# Mutating a helical minibinder against a folate-pathway diphosphokinase

A phenylalanine, next to last in the target chain, was the most distinctive residue of this site on 2-amino-4-hydroxy-6-hydroxymethyldihydropteridine diphosphokinase from Eubacteriales. With the terminal isoleucine, it offered a nonpolar patch near a helix and an exposed strand edge.

Target sequence: MKAEEAYIALGSNIGNRFENIQNAIKAISMIENTTVIKLSKIYETDPVGYVEQDKFLNMVVKIKTGLDPWALLERLQNIEIMLKRERTIRWGPRTIDLDILTYDDLVLNHPKLTIPHPEMLKRAFVLIPLRDIDPNIKFNGIGIDDYIKNCSDRHTVVLYKAFI

Starting minibinder, 67 residues: MSKKEKEKKLKEKIDMIKYLIKLAKIQIKKFIEDFKKNGSHSKKEIKEFIEFLIQIDEEIIKTLKED

All structures and outcomes described here were predicted by computation, and none was checked in the laboratory.

That phenylalanine, target Phe163, initially met binder Leu20 and Glu59. The binder's first helix lay along the target helix spanning Phe18 to Met30, while its second covered the target strand from Val36 to Leu39. Binder Gln27, Lys30 and Gln55 hydrogen-bonded to the target backbone in and near that strand. Each variant was made by mutating the best design so far and was ranked against it.

## Tyr19Trp/Gln27Tyr

Tyr19Trp/Gln27Tyr ranked far lower than the starting design. In the first helix, Tyr19 had hydrogen-bonded to the backbone of target Gln22, and Gln27 to that of target Val36. The variant could not be placed reliably on the target. Bulkier rings may have disrupted those bonds, though either mutation could have been responsible.

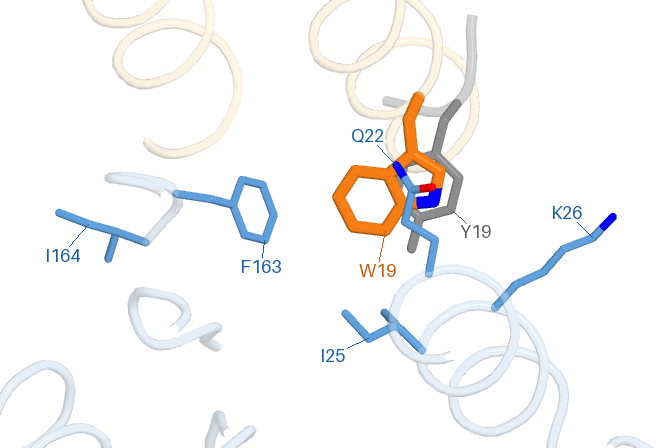
Tyr19Trp, with the old side chain in gray, the new one in orange, and target Gln22, Lys26 and Ile164 among the residues in blue. Each close-up shows one of several predicted models, with close polar atoms joined by dashes; only those that persist from model to model count as bonds in the text.

## Leu23Phe/Ile26Leu/Ile56Leu

Leu23Phe/Ile26Leu/Ile56Leu also ranked far lower. Leu23 had rested against target Ile25 and Lys26, and Ile26 against target Lys26, Ser29 and Met30; binder Ile56 had no lasting target contact. The new binding position was uncertain. Since the replacements were all hydrophobic, shape was a plausible cause.

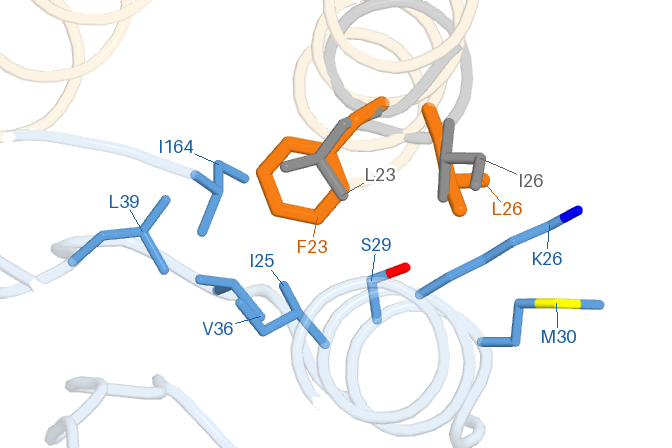
Leu23Phe and Ile26Leu beside target Ile25, Lys26, Ser29 and Met30.

## Tyr19His/Glu59Gln/Lys62Glu

With Tyr19His/Glu59Gln/Lys62Glu, the design ranked much lower. His19 still touched target Gln22 but lacked tyrosine's backbone hydrogen bond and its contact with target Ile164. In the second helix, Gln59 and Glu62 both met target Phe163. The visible losses lay at position 19, although the altered charges could also have mattered.

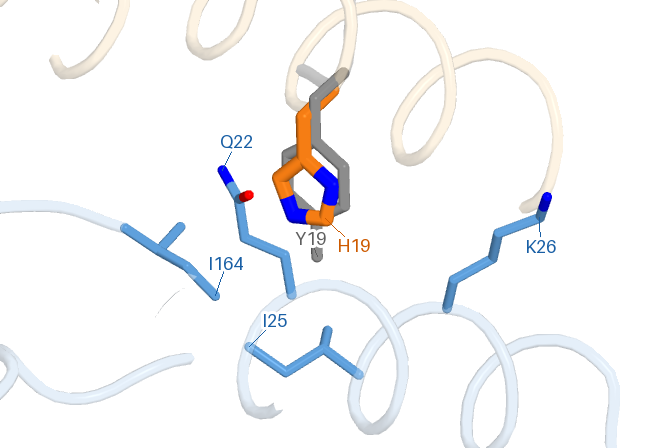
Tyr19His with target Gln22, Ile25, Lys26 and Ile164.

## Thr63Val

Thr63Val ranked higher and became the best design so far. Threonine, late in the second helix, had made no consistent target contact, whereas valine lay against target Phe163. Replacing a hydroxyl with a methyl group probably suited that nonpolar ring. Nearby, binder Glu66 also reached the ring, and binder Glu59 and Lys62 gained hydrogen bonds to the backbones of target Ile164 and Ala162, respectively.

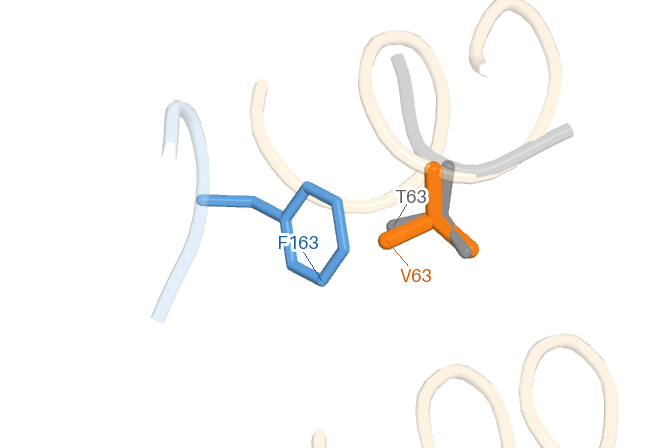
Thr63Val next to target Phe163.

## Tyr19Glu/Leu20Phe/Glu66Asp

The variant Tyr19Glu/Leu20Phe/Glu66Asp ranked far lower. Glu19 formed a salt bridge with target Lys26 but lost the hydrogen bond to target Gln22. Phe20 only grazed the target helix, and Asp66 stayed against target Phe163. Elsewhere, binder Ile26 replaced Leu23 against target Lys26, and binder Glu59 lost its contact with target Phe163 and its bond to target Ile164. The salt bridge apparently could not offset these disturbances.

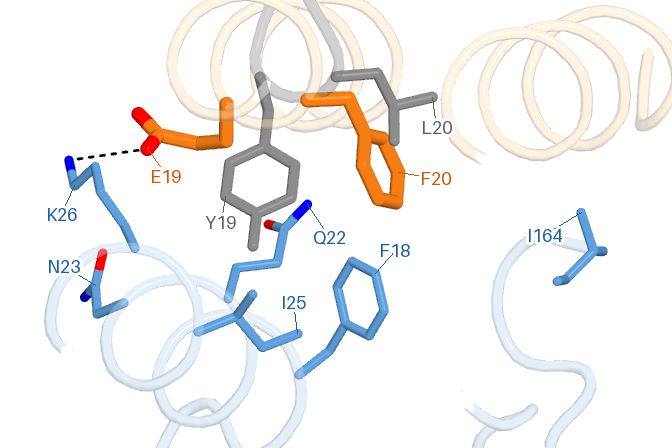
Tyr19Glu and Leu20Phe near target Phe18, Gln22, Lys26 and Ile164.

## Met16Asn

Met16Asn ranked higher and was carried forward with Thr63Val. In the first helix, methionine had leaned on target Phe18, Gln22 and Phe163. Asparagine exchanged that packing for a hydrogen bond to target Gln22. A short amide with a polar partner seemed to serve better here than a long, flexible hydrophobic chain.

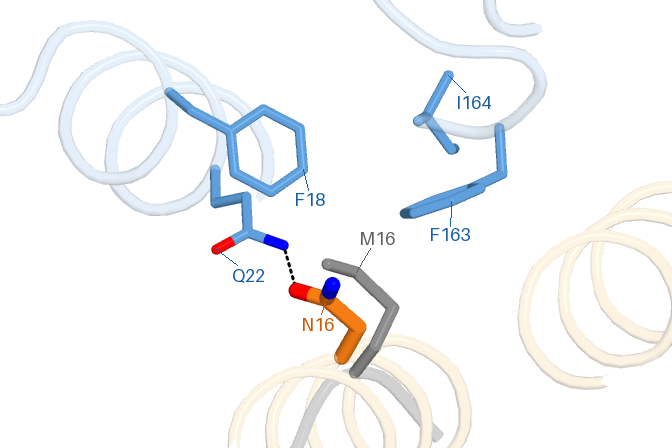
Met16Asn with target Phe18, Gln22, Phe163 and Ile164.

## Tyr19Phe

Tyr19Phe ranked about level with the best design so far, so tyrosine stayed. Without the hydroxyl, the ring lost its backbone hydrogen bond but lay against target Gln22 and Ile25. Binder Lys30 also stopped packing against target Met30. This single mutation suggested that the ring mattered more than the hydrogen bond.

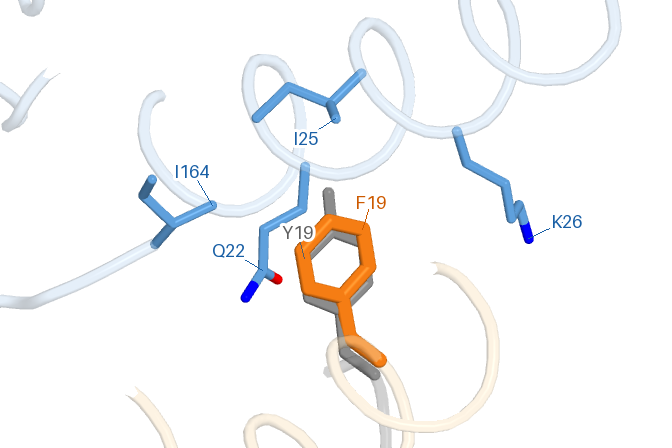
Tyr19Phe beside target Gln22, Ile25, Lys26 and Ile164.

## Leu23Gly/Asp34Pro/Glu59Arg

Leu23Gly/Asp34Pro/Glu59Arg ranked far lower, and no dependable complex emerged. Gly23 lacked the side chain that had met target Ile25 and Lys26, while Arg59 reversed the charge beside target Phe163 and Ile164. Asp34 had only brushed target Thr35, but proline and glycine both tend to destabilize helices, so the first helix itself may have suffered.

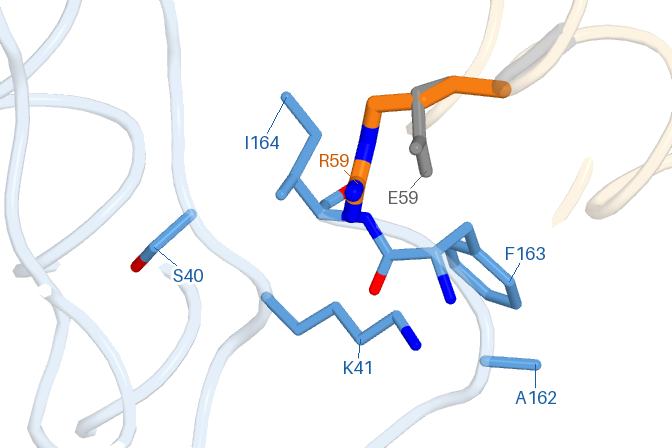
Glu59Arg, with the variant superimposed on the earlier design's pose, near target Lys41, Phe163 and Ile164.

## Ile26Asp/Gln55Glu/Glu59Leu

Combining Ile26Asp/Gln55Glu/Glu59Leu gave a much lower rank and left the binder's placement unresolved. Asp26 put a charge where isoleucine had covered target Ser29 and Met30. Glu55 lacked the amide that had hydrogen-bonded to the backbone of target Leu39, and Leu59 could not keep glutamate's bond to target Ile164. Any of these changes might have contributed.

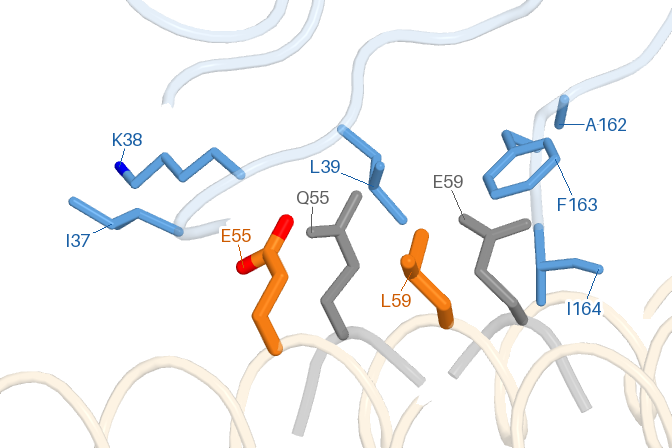
Gln55Glu and Glu59Leu with target Ile37, Leu39, Phe163 and Ile164.

## Tyr19His/Gln27Val

Tyr19His/Gln27Val ranked far lower, with no trustworthy arrangement of the two chains. Histidine offered a smaller, more polar ring where tyrosine had met target Gln22. Valine's side chain could not reproduce glutamine's hydrogen bond to target Val36, which may have helped to position the first helix.

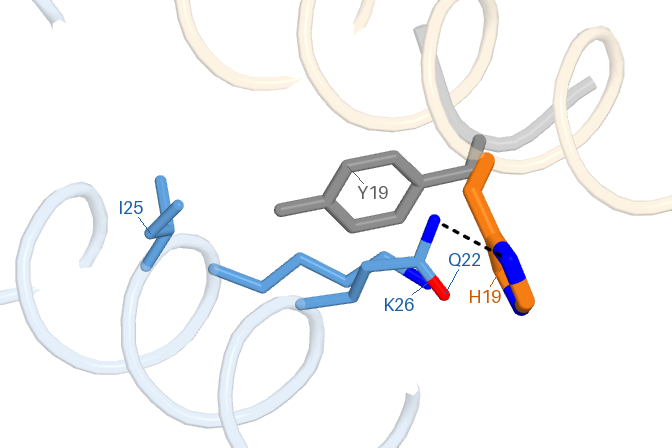
Tyr19His alongside target Gln22, Ile25 and Lys26.

## Asn16Trp/Glu66Leu

After Asn16Trp/Glu66Leu, the design ranked much lower. Trp16 reached target Phe18 and Phe163 but gave up the hydrogen bond to target Gln22. Leu66, in the binder's tail, touched target Phe163 as glutamate had, while binder Lys62 lost its bond to target Ala162. The result fitted a preference for a small polar residue at position 16, without isolating it.

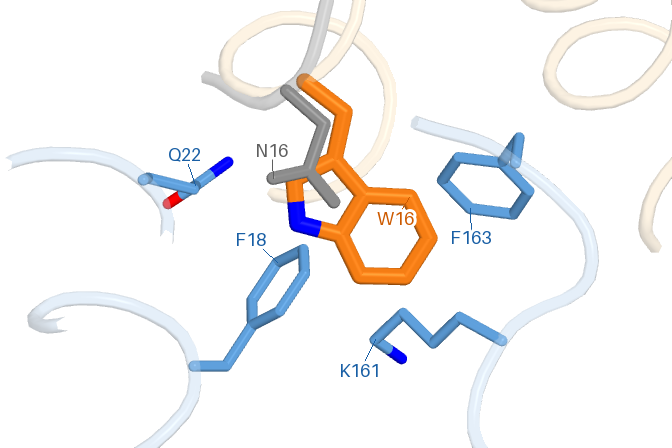
Asn16Trp among target Phe18, Gln22, Lys161 and Phe163.

## Tyr19Lys/Glu66Met

Tyr19Lys/Glu66Met ranked far lower, and its contacts could not be assigned with confidence. Lys19 removed the ring that had rested on target Gln22 and may have been repelled by target Lys26. The effect of replacing Glu66, previously against target Phe163, could not be separated.

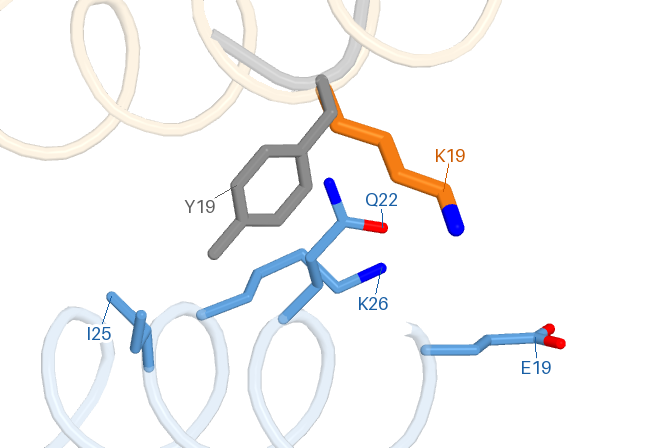
Tyr19Lys, with the variant overlaid on the earlier design's pose, near target Glu19, Gln22, Ile25 and Lys26.

## Asp34Gln/Lys62Leu

Asp34Gln/Lys62Leu ranked higher, and both mutations were kept. Gln34, like aspartate, only skimmed target Thr35. Leu62 lost lysine's hydrogen bond to target Ala162 and touched target Ala162 and Phe163 more lightly. These contacts did not explain the gain. Both replacements favor helices, so an effect within the binder was possible.

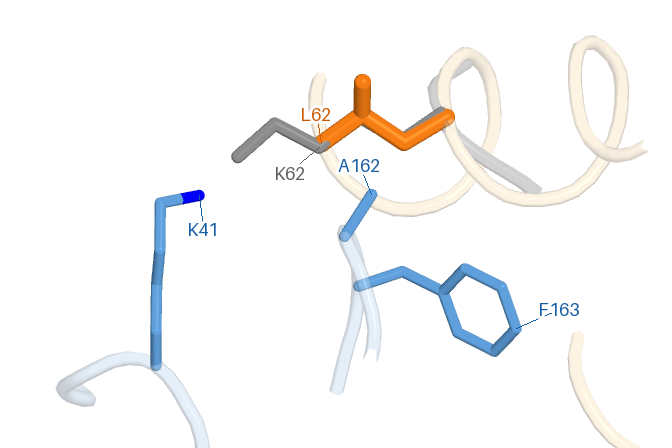
Lys62Leu near target Lys41, Ala162 and Phe163.

## Tyr19Glu/Leu23Met/Glu48Asp

The Tyr19Glu/Leu23Met/Glu48Asp variant ranked far lower. Glu19 again paired with target Lys26, this time leaving target Gln22 altogether. Met23 kept target Ile25 but traded target Lys26 for Ile164, which binder Leu20 also reached. In the second helix, Asp48 lost glutamate's salt bridge to target Lys64 yet remained near target Glu5. The shorter acid may thus have kept a repulsion while losing an attraction.

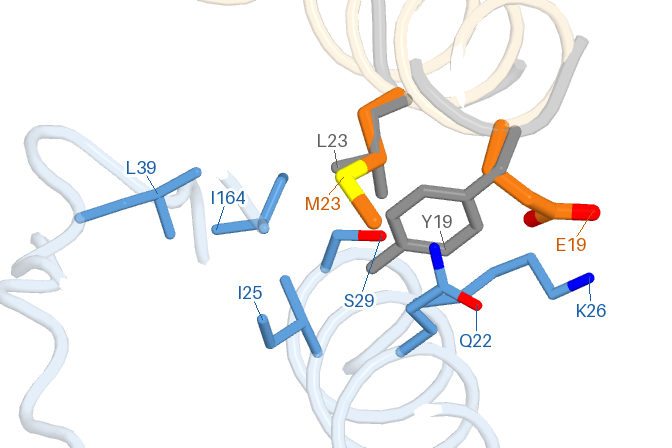
Tyr19Glu and Leu23Met with target Gln22, Ile25, Lys26 and Ile164.

## Asp15Asn/Phe52Tyr/Glu59Met

Asp15Asn/Phe52Tyr/Glu59Met ranked higher and became the best design so far. Position 15 had no persistent target contact before or after. Tyr52 kept target Val36 and Leu39 and added Ile37. Met59 gave up a backbone hydrogen bond but spanned target Leu39, Phe163 and Ile164.

Binder Tyr19 and Leu20 also settled against target Ile164, and binder Glu66 formed a salt bridge with target Lys161. Fuller coverage of the nonpolar patch was a likely explanation, although no single mutation could be credited.

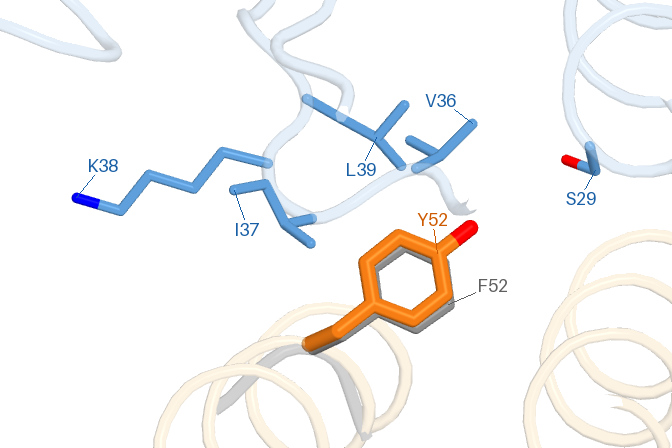
Phe52Tyr beside target Val36, Ile37 and Leu39.

## Lys44Leu

Lys44Leu left the rank essentially unchanged and was not adopted. Early in the second helix, lysine had formed a salt bridge with target Glu5 while sitting near the like charge of target Lys64. Leucine made only glancing contact with the latter. Losing an attraction and a repulsion together may have balanced out.

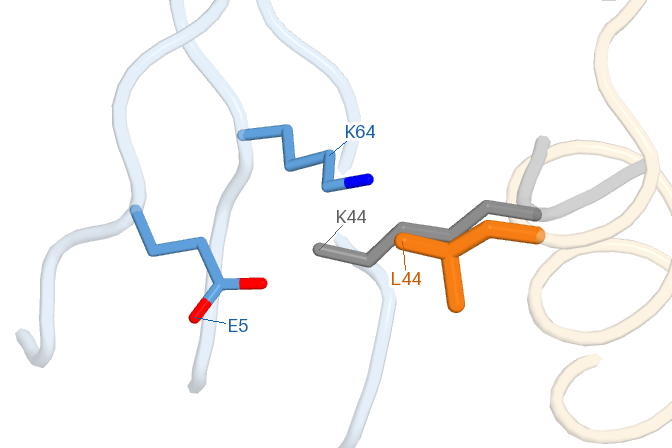
Lys44Leu with target Glu5 and Lys64.

## Lys44His

Lys44His likewise ranked about the same, and lysine remained. Histidine lacked the salt bridge and scarcely reached target Glu5 and Lys64. Together with the leucine variant, this suggested that position 44 contributed little overall.

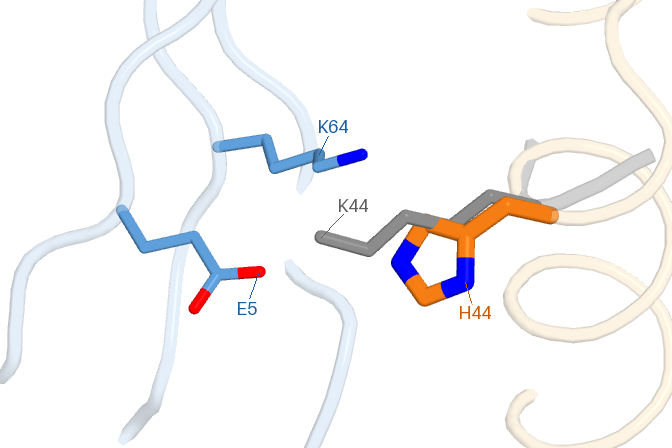
Lys44His near target Glu5 and Lys64.

## Leu23Val/Gln27Glu/Lys44Leu

Leu23Val/Gln27Glu/Lys44Leu ranked far lower and had no well-defined position on the target. Because Lys44Leu alone had been neutral, suspicion fell on the other mutations. Val23 may have been too short to replace leucine against target Ile25 and Lys26. Charged Glu27, unlike glutamine, could not donate a side-chain hydrogen bond to the backbone of target Val36.

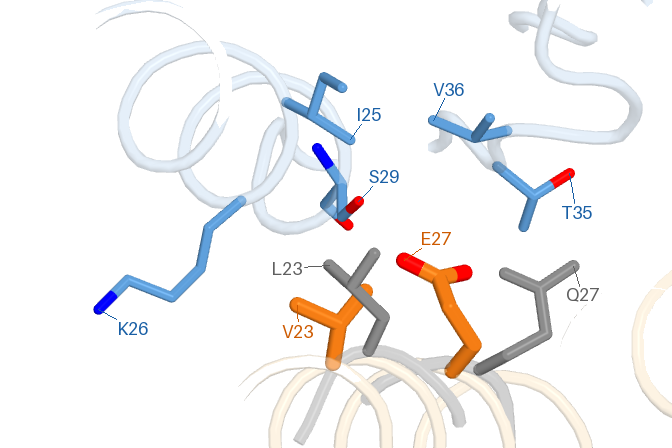
Leu23Val and Gln27Glu, with the variant placed on the earlier design's pose, beside target Ile25, Lys26 and Val36.

## The final design

The best design overall carried Asp15Asn/Met16Asn/Asp34Gln/Phe52Tyr/Glu59Met/Lys62Leu/Thr63Val. It ranked far higher than the start, and its interface was predicted with confidence.

Final sequence: MSKKEKEKKLKEKINNIKYLIKLAKIQIKKFIEQFKKNGSHSKKEIKEFIEYLIQIDEMIILVLKED

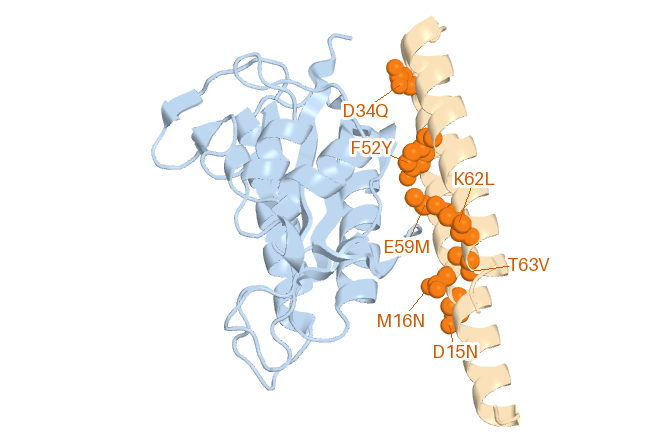
The whole final complex, with the target in pale blue, the binder in pale orange, and side chains that differ from the start as orange spheres.

## What this target wanted from a binder

The predictions favored nonpolar coverage from target Val36, Ile37 and Leu39 across to target Phe163 and Ile164. The binder supplied it with an aromatic ring at 52, methionine at 59 and valine at 63, of which only valine was tested alone. Against the target helix, they favored a small hydrogen-bonding side chain at binder position 16 and either tyrosine or phenylalanine at 19.

The best design also retained Leu23 and Ile26 for aliphatic packing, Gln27, Lys30 and Gln55 for hydrogen bonds to the target backbone, and Glu48 and Glu66 for salt bridges to target lysines. Binder Lys30 was never varied, while position 44 tolerated both replacements tried.

The predictions argued against tryptophan at binder position 16; tryptophan, histidine or a charge at 19; replacing Leu23, Ile26, Gln27 or Gln55; and putting glycine or proline in the first helix. All of those warnings came from variants with several mutations, so they were firmer for the combinations than for any one residue.